Mutational analysis of an antibody Fv designed against a YCII-related protein

The target is a YCII-related domain-containing protein from Actinomycetota, and the sequence used may represent a single domain of it. The binding site spans a glutamate-rich loop, the helix that follows it, and a largely nonpolar surface on neighbouring strands.

Target sequence: MPQFAVLIYDKEIPFEEFPPEILAGHEAVEGKVDGAGAKIVTAYATQPSATARTVRGDKVSEGPFQSGKSQLTGVFVIEARDIDHAAEVAGFVPIMDGAVEVRPLLGEE

Starting Fv: VH: QITLKESGPTLVKPTQTLTLTCTVSGFSLIPLGDNWIRQPPGKALEWLGVIFQGGGTDYNAAFMSRLTITKDNSKNQVVLTMNNMDPVDTATYYCARSLKRKGSSILMYWGQGTLVTVSS VL: DIQMTQSPSSLSASVGDRVTITCKASQDISKGLAWYQQKPGKAPKLLIYDTTILRTGVPDRFSGSGYGTDFTFTISSLQPEDIATYFCQQGRSYPLTFGQGTKLEIK

Predicted starting complex, target first:
Amino acid sequence: MPQFAVLIYDKEIPFEEFPPEILAGHEAVEGKVDGAGAKIVTAYATQPSATARTVRGDKVSEGPFQSGKSQLTGVFVIEARDIDHAAEVAGFVPIMDGAVEVRPLLGEE
Amino acid sequence: QITLKESGPTLVKPTQTLTLTCTVSGFSLIPLGDNWIRQPPGKALEWLGVIFQGGGTDYNAAFMSRLTITKDNSKNQVVLTMNNMDPVDTATYYCARSLKRKGSSILMYWGQGTLVTVSS
Amino acid sequence: DIQMTQSPSSLSASVGDRVTITCKASQDISKGLAWYQQKPGKAPKLLIYDTTILRTGVPDRFSGSGYGTDFTFTISSLQPEDIATYFCQQGRSYPLTFGQGTKLEIK
């Protein structure tokens, strides 16, 4: 099955402060992905965007590339049948105030 | 679904070193600590220690002189090493994943447990 | 270390009864208390965290209350499948510590 990047842009709060429904959503996400016939290949969460370095040529600045209330907080790689299936599956990711963006990975057959 | 499975069951002679491996599967974007906990027959659970994603550890002082917890991220394995085993160390050993929330740790995911028997 | 004292040690009740178990911490743990169910030969199962919050999939007949040092776990209407040992756990400081458990039996 082709692979897709699932990019999570959300409101940043400490994980210790997550509302119970968001925590429950994270507990359920892999099961829902499997139940929909897709598969999580890998997943990573990042530290807060304030810890970032932005590199442009030989220039390095502190903080994320773009400012805003929603910041990149995590990434999945999933296997799904097609982009429409991947988008359905991305809807299982719990979001407080943001969005989930899905893109096909390069090098898919 | 996050699942955990301990190696074993294990028979160990007194003074020998126990090595248990917990194999972890499943994915979470929430940072989780990897804990070892034991339950002697008919007794309360005893927390042994935790290793965090960054490799930091915290051990129960009662066991720390003979206890080491390590992880092998390439194999999704968490390893307990406990030296100088004694018959009183006979227990069911569990690996478990914890979440720290609002200053408190909760043990969300548990392995099935593995019996460790320490006898001659 | 924070000692957790749980009572009663065992309890026998009928189906449909209200069951109450208490847990006392030796130091203030705010709301940092969890409750677990353990059936014979099985691993513990988290039921309640942060004193009052039910884990997803846990029936609403289970509830918790308290703050600070005194905590209560309640089963509003006991069911046959609730036969188990129940115990509390404080998570405020390491070492994590557990109550000694309450063995619940059905009459």
């Amino acid at each position: 099955m082709p692979q897709f990047a699932v990019l999570i842009y959300d409101k940043e709060i400490p994980f210790e402060e997550f509302p119970p429904e968001i925590l429950a959503g994270h507990e359920a996400v892999e099961g829902k992905v499997d139940g929909a016939g897709a598969k999580i290949v890998t997943a990573y969460a990042t530290q807060p965007s304030a810890t970032a370095r932005t590199v442009r040529g030989d220039k390095v600045s502190e903080g994320p590339f773009q400012s805003g209330k929603s910041q990149l907080t995590g990434v999945f790689v999933i296997e799904a049948r097609d982009i429409d299936h991947a988008a359905e599956v991305a809807g299982f990711v719990p979001i407080m105030d943001g969005a989930v963006e899905v893109r096909p990975l390069l090098g898919e057959e | 679904q996050i699942t955990l499975k301990e190696s074993g069951p294990t028979l160990v002679k007194p003074t020998q070193t126990l090595t248990l491996t917990c194999t972890v599967s499943g994915f979470s974007l929430i940072p989780l600590g990897d804990n070892w906990i034991r339950q002697p027959p008919g007794k309360a659970l005893e927390w042994l220690g935790v290793i965090f994603q960054g490799g930091g550890t915290d051990y129960n002082a009662a066991f720390m002189s003979r206890l080491t917890i390590t992880k092998d991220n390439s194999k999704n394995q968490v390893v307990l090493t406990m030296n100088n085993m004694d018959p009183v160390d006979t227990a069911t050993y569990y690996c478990a994943r914890s979440l720290k929330r609002k200053g408190s740790s909760i043990l969300m995911y548990w392995g099935q447990g593995t019996l460790v028997t320490v006898s001659s | 270390d924070i000692q957790m004292t749980q009572s009663p040690s065992s309890l026998s009740a009928s189906v449909g009864d209200r069951v109450t178990i208490t847990c006392k911490a030796s130091q203030d743990i705010s709301k940092g208390l969890a409750w677990y169910q353990q059936k014979p030969g099985k691993a513990p199962k988290l039921l309640i965290y942060d004193t009052t919050i039910l884990r997803t999939g846990v029936p609403d007949r289970f509830s918790g209350s308290g703050y600070g040092t005194d905590f209560t776990f309640t089963i509003s209407s006991l069911q046959p499948e609730d036969i188990a040992t129940y115990f509390c756990q404080q998570g405020r400081s390491y070492p994590l510590t557990f109550g000694q458990g309450t063995k619940l039996e059905i009459k």

All structures and binding effects described here come from computation, with no experimental measurement. Binder residues carry the prefix H: for the heavy chain or L: for the light chain, and are numbered sequentially along each chain rather than by an antibody scheme. Target residues have no prefix, so H26 is a target histidine. Each round is compared with the working design, the best one found up to that point.

Round 1 combines H:F27H in CDR-H1 with L:T51A in CDR-L2, and the modelled interface improves. H:F27 lies against the strand residues I40, V41, T42 and A43 and hydrogen-bonds to E30 through its backbone. Histidine keeps all of this except the A43 contact, while its polar ring adds hydrogen bonds to E30 and the V41 backbone, which a phenyl ring cannot form. Neither residue at L:51 steadily contacts the target, so the histidine is the likelier contributor, though it is not tested alone. Both mutations enter the working design.

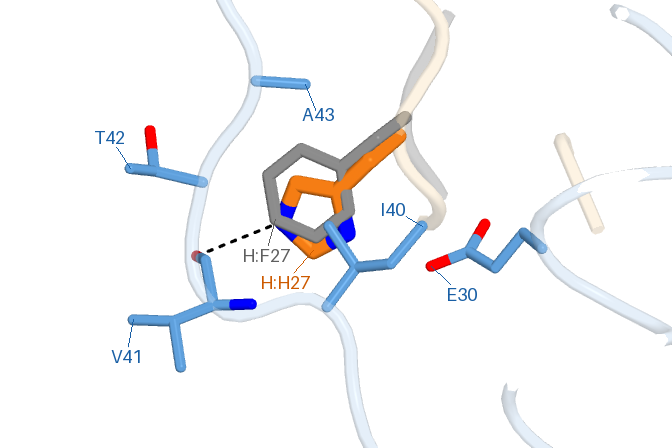
H:F27H beside E30 and I40 to A43, with the old side chain in gray, the new one in orange and target residues in blue. Throughout, dashed lines are the polar contacts of just the one model drawn; only those that persist from model to model count as bonds in the text.

Round 2 introduces H:S28T and L:R92Y, and the variant scores above the working design. In CDR-H1, serine grazes A43 and threonine grazes both A43 and H26, while L:92 in CDR-L3 has no stable target contact before or after. Elsewhere, H:K102 settles against E16 and E17 and H:M108 against L23, as H:K100 and H:G103 give up contacts with E16 and L:Y49 eases away from L23. These exchanges offer no clear cause for the gain. Both mutations are carried forward.

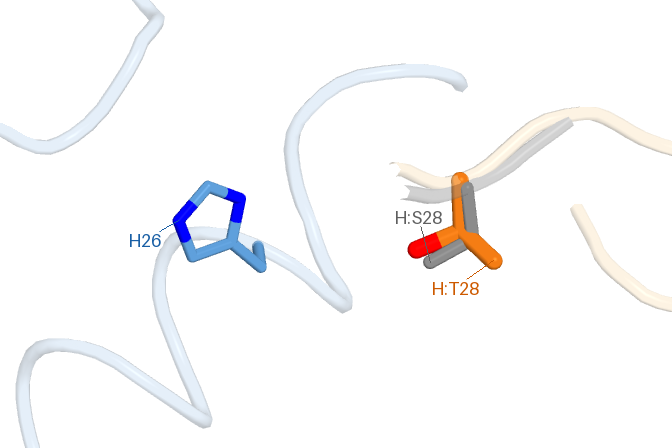
H:S28T next to target H26.

With H:K100V and H:Y109F, both in CDR-H3, predicted binding in round 3 is greatly reduced. Phenylalanine still touches E27 but lacks the hydroxyl that hydrogen-bonds to it. Valine, which brushes F15, replaces a positive side chain close to E16. The hydrogen bonds from H:R101 and H:K102 to the target loop's backbone also disappear, and new packing by H:L29 and H:R101 apparently does not compensate. Either mutation could be responsible, and neither is kept.

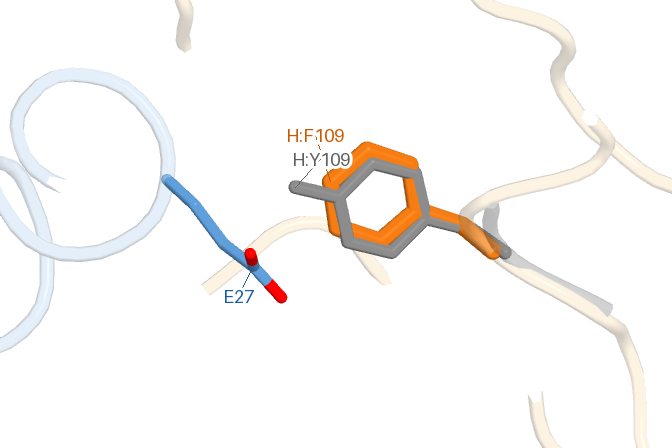
H:Y109F next to target E27.

In round 4, H:T28P and H:I30M in CDR-H1 cause the modelled interface to deteriorate sharply. H:I30 rests on the helix at L23, H26 and E27, whereas methionine keeps only H26 of these and reaches toward F15. Proline loses the light contacts of threonine, and H:L29 between them parts from H26. A constrained backbone or a longer, more flexible side chain may unseat the loop from the helix. The pair is discarded.

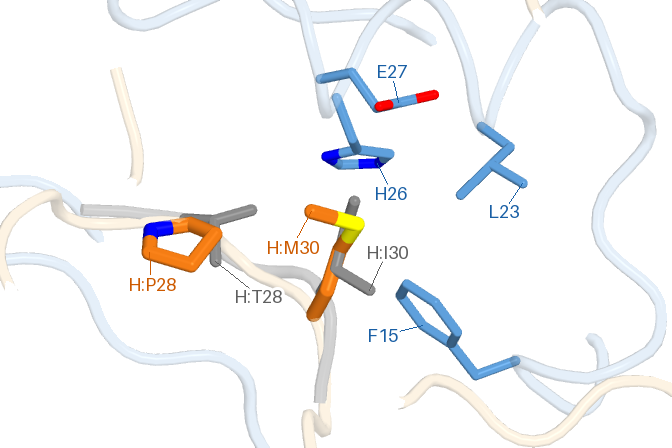
H:I30M and H:T28P with target F15, L23, H26 and E27.

Round 5 tests H:D58Y alone, and predicted binding is essentially unchanged. This CDR-H2 position makes no lasting contact with the target as either residue, which may be why so large a chemical change matters so little. H:K102 loses its packing against E16 without evident cost. The working design retains aspartate.

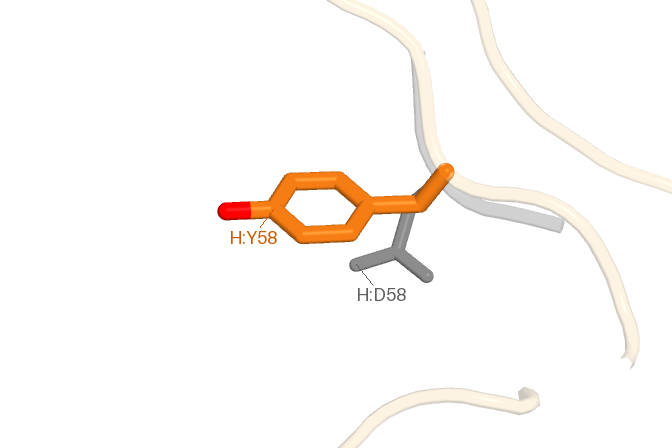
H:D58Y, with no target residue near enough to draw.

Round 6 restores two starting residues through H:H27F and H:T28S, and the result scores below the working design. Phenylalanine regains A43 but forfeits the side-chain hydrogen bonds to E30 and V41, and serine has no steady hold on the target. This agrees with a preference for a polar ring at H:27, although the two effects are not separated. H:H27 and H:T28 stay.

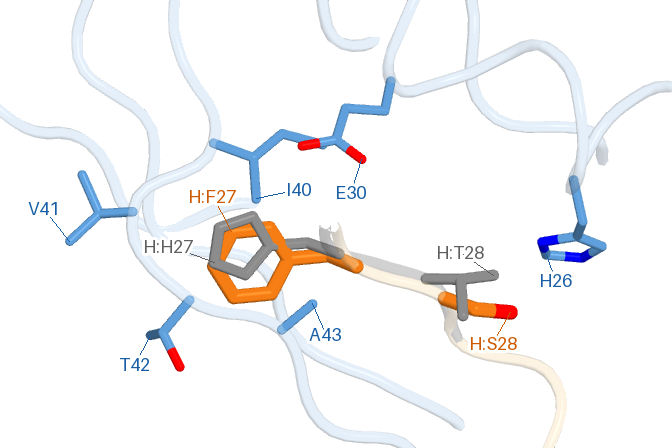
H:H27F and H:T28S with target H26, E30 and I40 to A43.

The light-chain mutations L:Y49W and L:R55L score far below the working design in round 7. Beforehand, L:R55 in CDR-L2 forms a salt bridge with E27, and the framework residue L:Y49 just reaches P20 and L23. The variant cannot be placed reliably on the target, so its contacts are unknown. Leucine cannot supply the charge for that bridge, and tryptophan may crowd the edge of the site. Both are rejected.

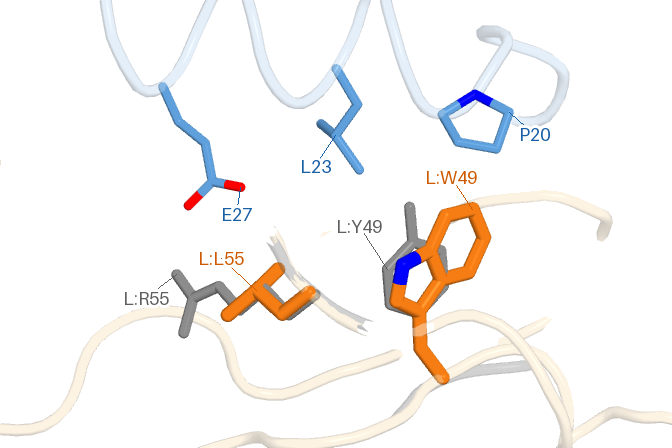
L:Y49W and L:R55L laid onto the working design's pose, near target P20, L23 and E27.

Round 8 pairs H:K100F with L:I53Y, and the modelled interface deteriorates markedly. Phenylalanine presses more closely on E16 than lysine does, tyrosine in CDR-L2 preserves the isoleucine's contact with P20, and H:M108 loses L23. Removing a positive charge beside the acidic loop may contribute, but these modest shifts do not account for the size of the loss. The working design stands.

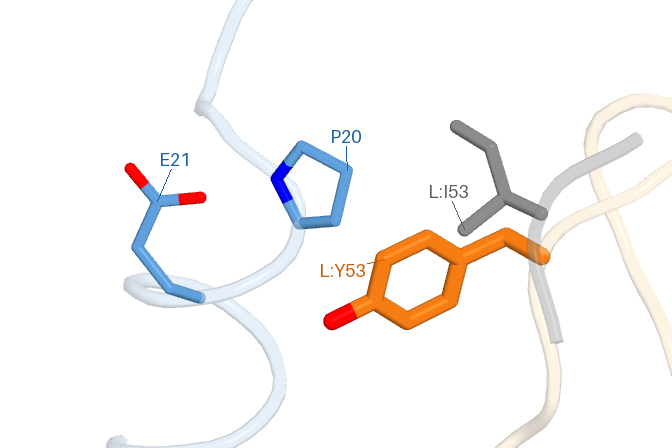
L:I53Y beside target P20 and E21.

Round 9 introduces two acidic residues, H:L29D and L:R55E, and predicted binding is severely reduced. H:L29 normally occupies a mostly nonpolar pocket between helix and strands, lined by H26, A43, Y44, A45 and F76. No dependable binding arrangement emerges for the variant. In the earlier arrangement, aspartate would bury a charge in that pocket and glutamate would face the like-charged E27, so either could explain the outcome. Neither is adopted.

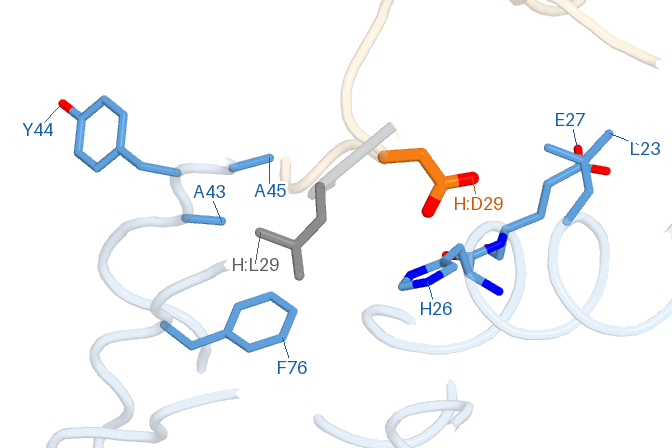
H:L29D laid onto the working design's pose, among target residues including H26, A43, Y44, A45 and F76.

In round 10, the conservative mutations H:L29V and H:I30L reduce predicted binding. The shorter valine stays in the pocket but no longer reaches A45. Leucine at H:30 holds L23 and H26 while trading E27 for F15. Since both positions remain aliphatic, the result suggests that length and branching matter here in addition to hydrophobicity. The original residues are retained.

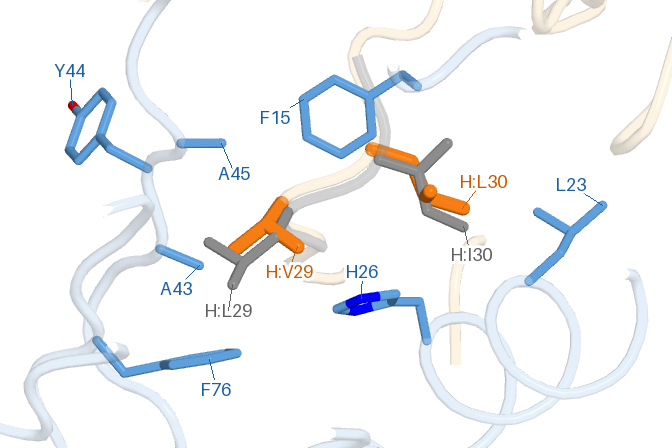
H:L29V and H:I30L with target F15, L23, H26, A43 to A45 and F76.

Round 11 combines H:H27F with H:K100Y and scores far below the working design. The model finds no well-defined placement for this variant, leaving only the old contacts to reason from. Phenylalanine cannot reproduce the histidine's hydrogen bonds to E30 and V41, and tyrosine removes the charge near E16. The drop exceeds that of round 6, which hints at a cost from H:K100Y. Both mutations are dropped.

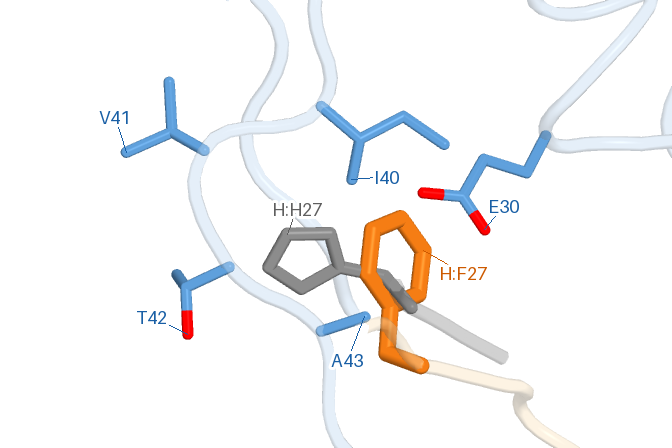
H:H27F with target E30 and I40 to A43.

Round 12 makes the single mutation H:G33L in CDR-H1, and predicted binding is improved. Neither glycine nor leucine steadily touches the target, and the only contact change is the loss of H:K102 packing on E16, so the contacts do not explain the gain. Leucine might restrict the loop's flexibility or fill space within the antibody. H:G33L joins the working design.

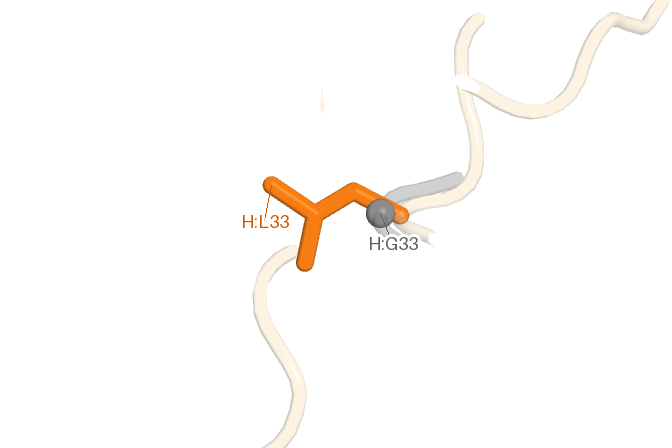
H:G33L, with no target residue within drawing range.

When round 13 applies H:H27F together with H:G54D, the modelled interface deteriorates. Phenylalanine lies against E30 and the strand from I40 to A43, but the side-chain hydrogen bonds are again absent. H:54 in CDR-H2 has no persistent target contact as glycine or aspartate. The lost hydrogen bonds are the more direct explanation, although an indirect effect of replacing glycine remains possible. The variant is set aside.

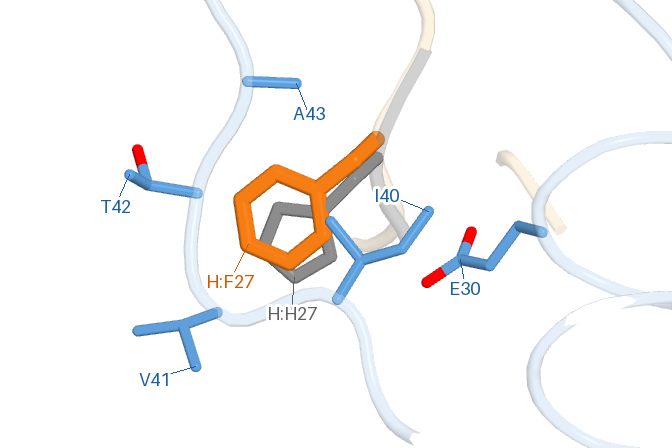
H:H27F against target E30, I40, V41, T42 and A43.

Round 14 tests H:R101K in CDR-H3, which scores below the working design. Arginine hydrogen-bonds to the backbone of F18, whereas lysine moves against E16 and bonds to that residue's backbone instead. Because the charge is conserved and nothing else is mutated, the reach and bonding geometry of the guanidinium group probably underlie the preference. Arginine is kept.

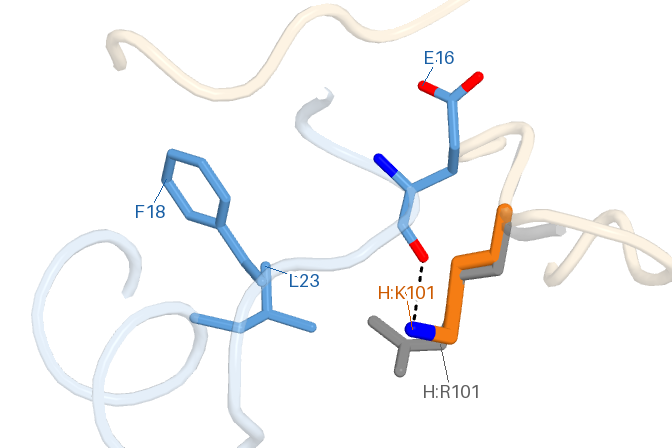
H:R101K with target E16, F18 and L23.

H:L29G and H:L99F, in round 15, strongly reduce predicted binding. Glycine leaves the pocket largely empty, with only glancing contacts to H26, A45 and F76, and the adjacent H:I30 slips from L23 and E27 toward F18. In CDR-H3, phenylalanine keeps the leucine's contact with L23 and adds F15. The vacated pocket is the more plausible cause, though the larger ring may share in it. Neither mutation is retained.

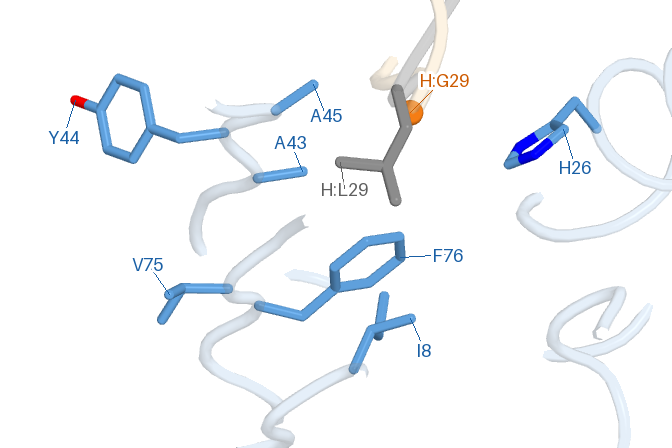
H:L29G among target I8, H26, A43 to A45, V75 and F76.

Round 16 brings together H:H27F and H:R101W, and the modelled interface deteriorates substantially. Tryptophan preserves a hydrogen bond to the F18 backbone and adds packing against E16, P20 and L23, while H:M108 loses L23 and L:T56 loses A24. The histidine's side-chain hydrogen bonds are gone as well. The extra contact area evidently does not offset these losses, to which the missing arginine charge may add. The working design is left as it is.

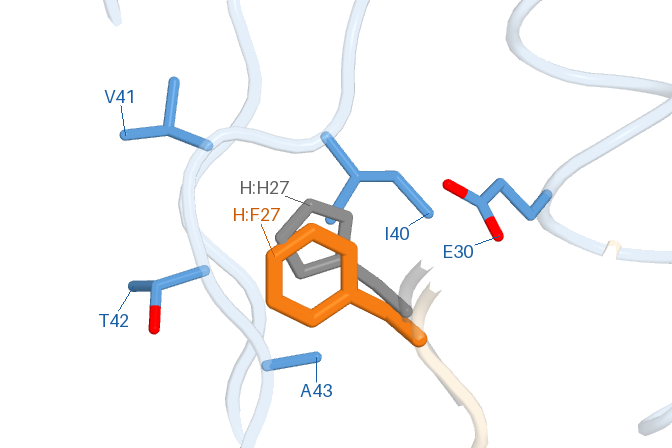
H:H27F alongside target E30 and the strand from I40 to A43.

The best design overall is that of round 12, carrying H:F27H, H:S28T, H:G33L, L:T51A and L:R92Y. It scores far above the starting Fv, and its interface is predicted with confidence.

Final Fv: VH: QITLKESGPTLVKPTQTLTLTCTVSGHTLIPLLDNWIRQPPGKALEWLGVIFQGGGTDYNAAFMSRLTITKDNSKNQVVLTMNNMDPVDTATYYCARSLKRKGSSILMYWGQGTLVTVSS VL: DIQMTQSPSSLSASVGDRVTITCKASQDISKGLAWYQQKPGKAPKLLIYDATILRTGVPDRFSGSGYGTDFTFTISSLQPEDIATYFCQQGYSYPLTFGQGTKLEIK

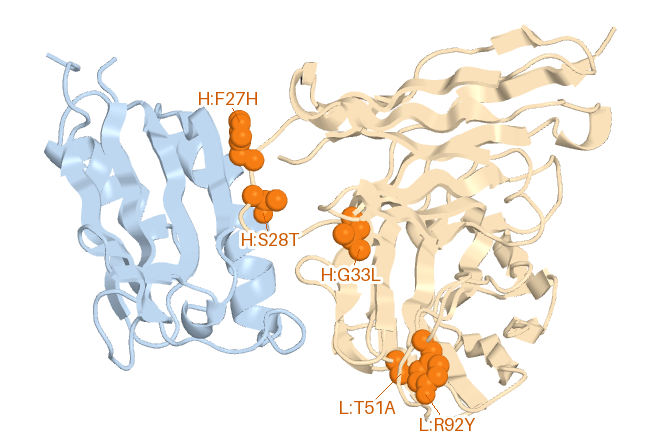
The final complex, with the target in pale blue, the binder in pale orange and side chains that differ from the start as orange spheres.

Against this target, the predictions favor a CDR-H1 that combines close nonpolar fit with specific hydrogen bonds: histidine at H:27 linking E30 to the V41 backbone, leucine at H:29 filling the pocket between H26 and the strands, and isoleucine at H:30 on the helix. Leucine is also favored over glycine at H:33, despite lacking steady contact. Along the helix, H:L99 and H:M108 cover L23 and L:I53 meets P20, while E27 is best served by a positive charge at L:55 and a hydroxyl at H:109. At the acidic loop, the preferred arrangement has arginine at H:101 bonding to the F18 backbone, the H:K102 backbone pairing with E16, and lysine retained at H:100.

The predictions disfavor shrinking or charging H:29, reshaping H:30, returning H:27 to phenylalanine, removing the polar partners of E27, and exchanging the basic residues at H:100 or H:101 for hydrophobic or aromatic ones. Most of these cautions rest on paired mutations and remain inferences. The preference for arginine over lysine at H:101 is isolated, and suggests that a favorable side chain must match the site's geometry as well as its charge.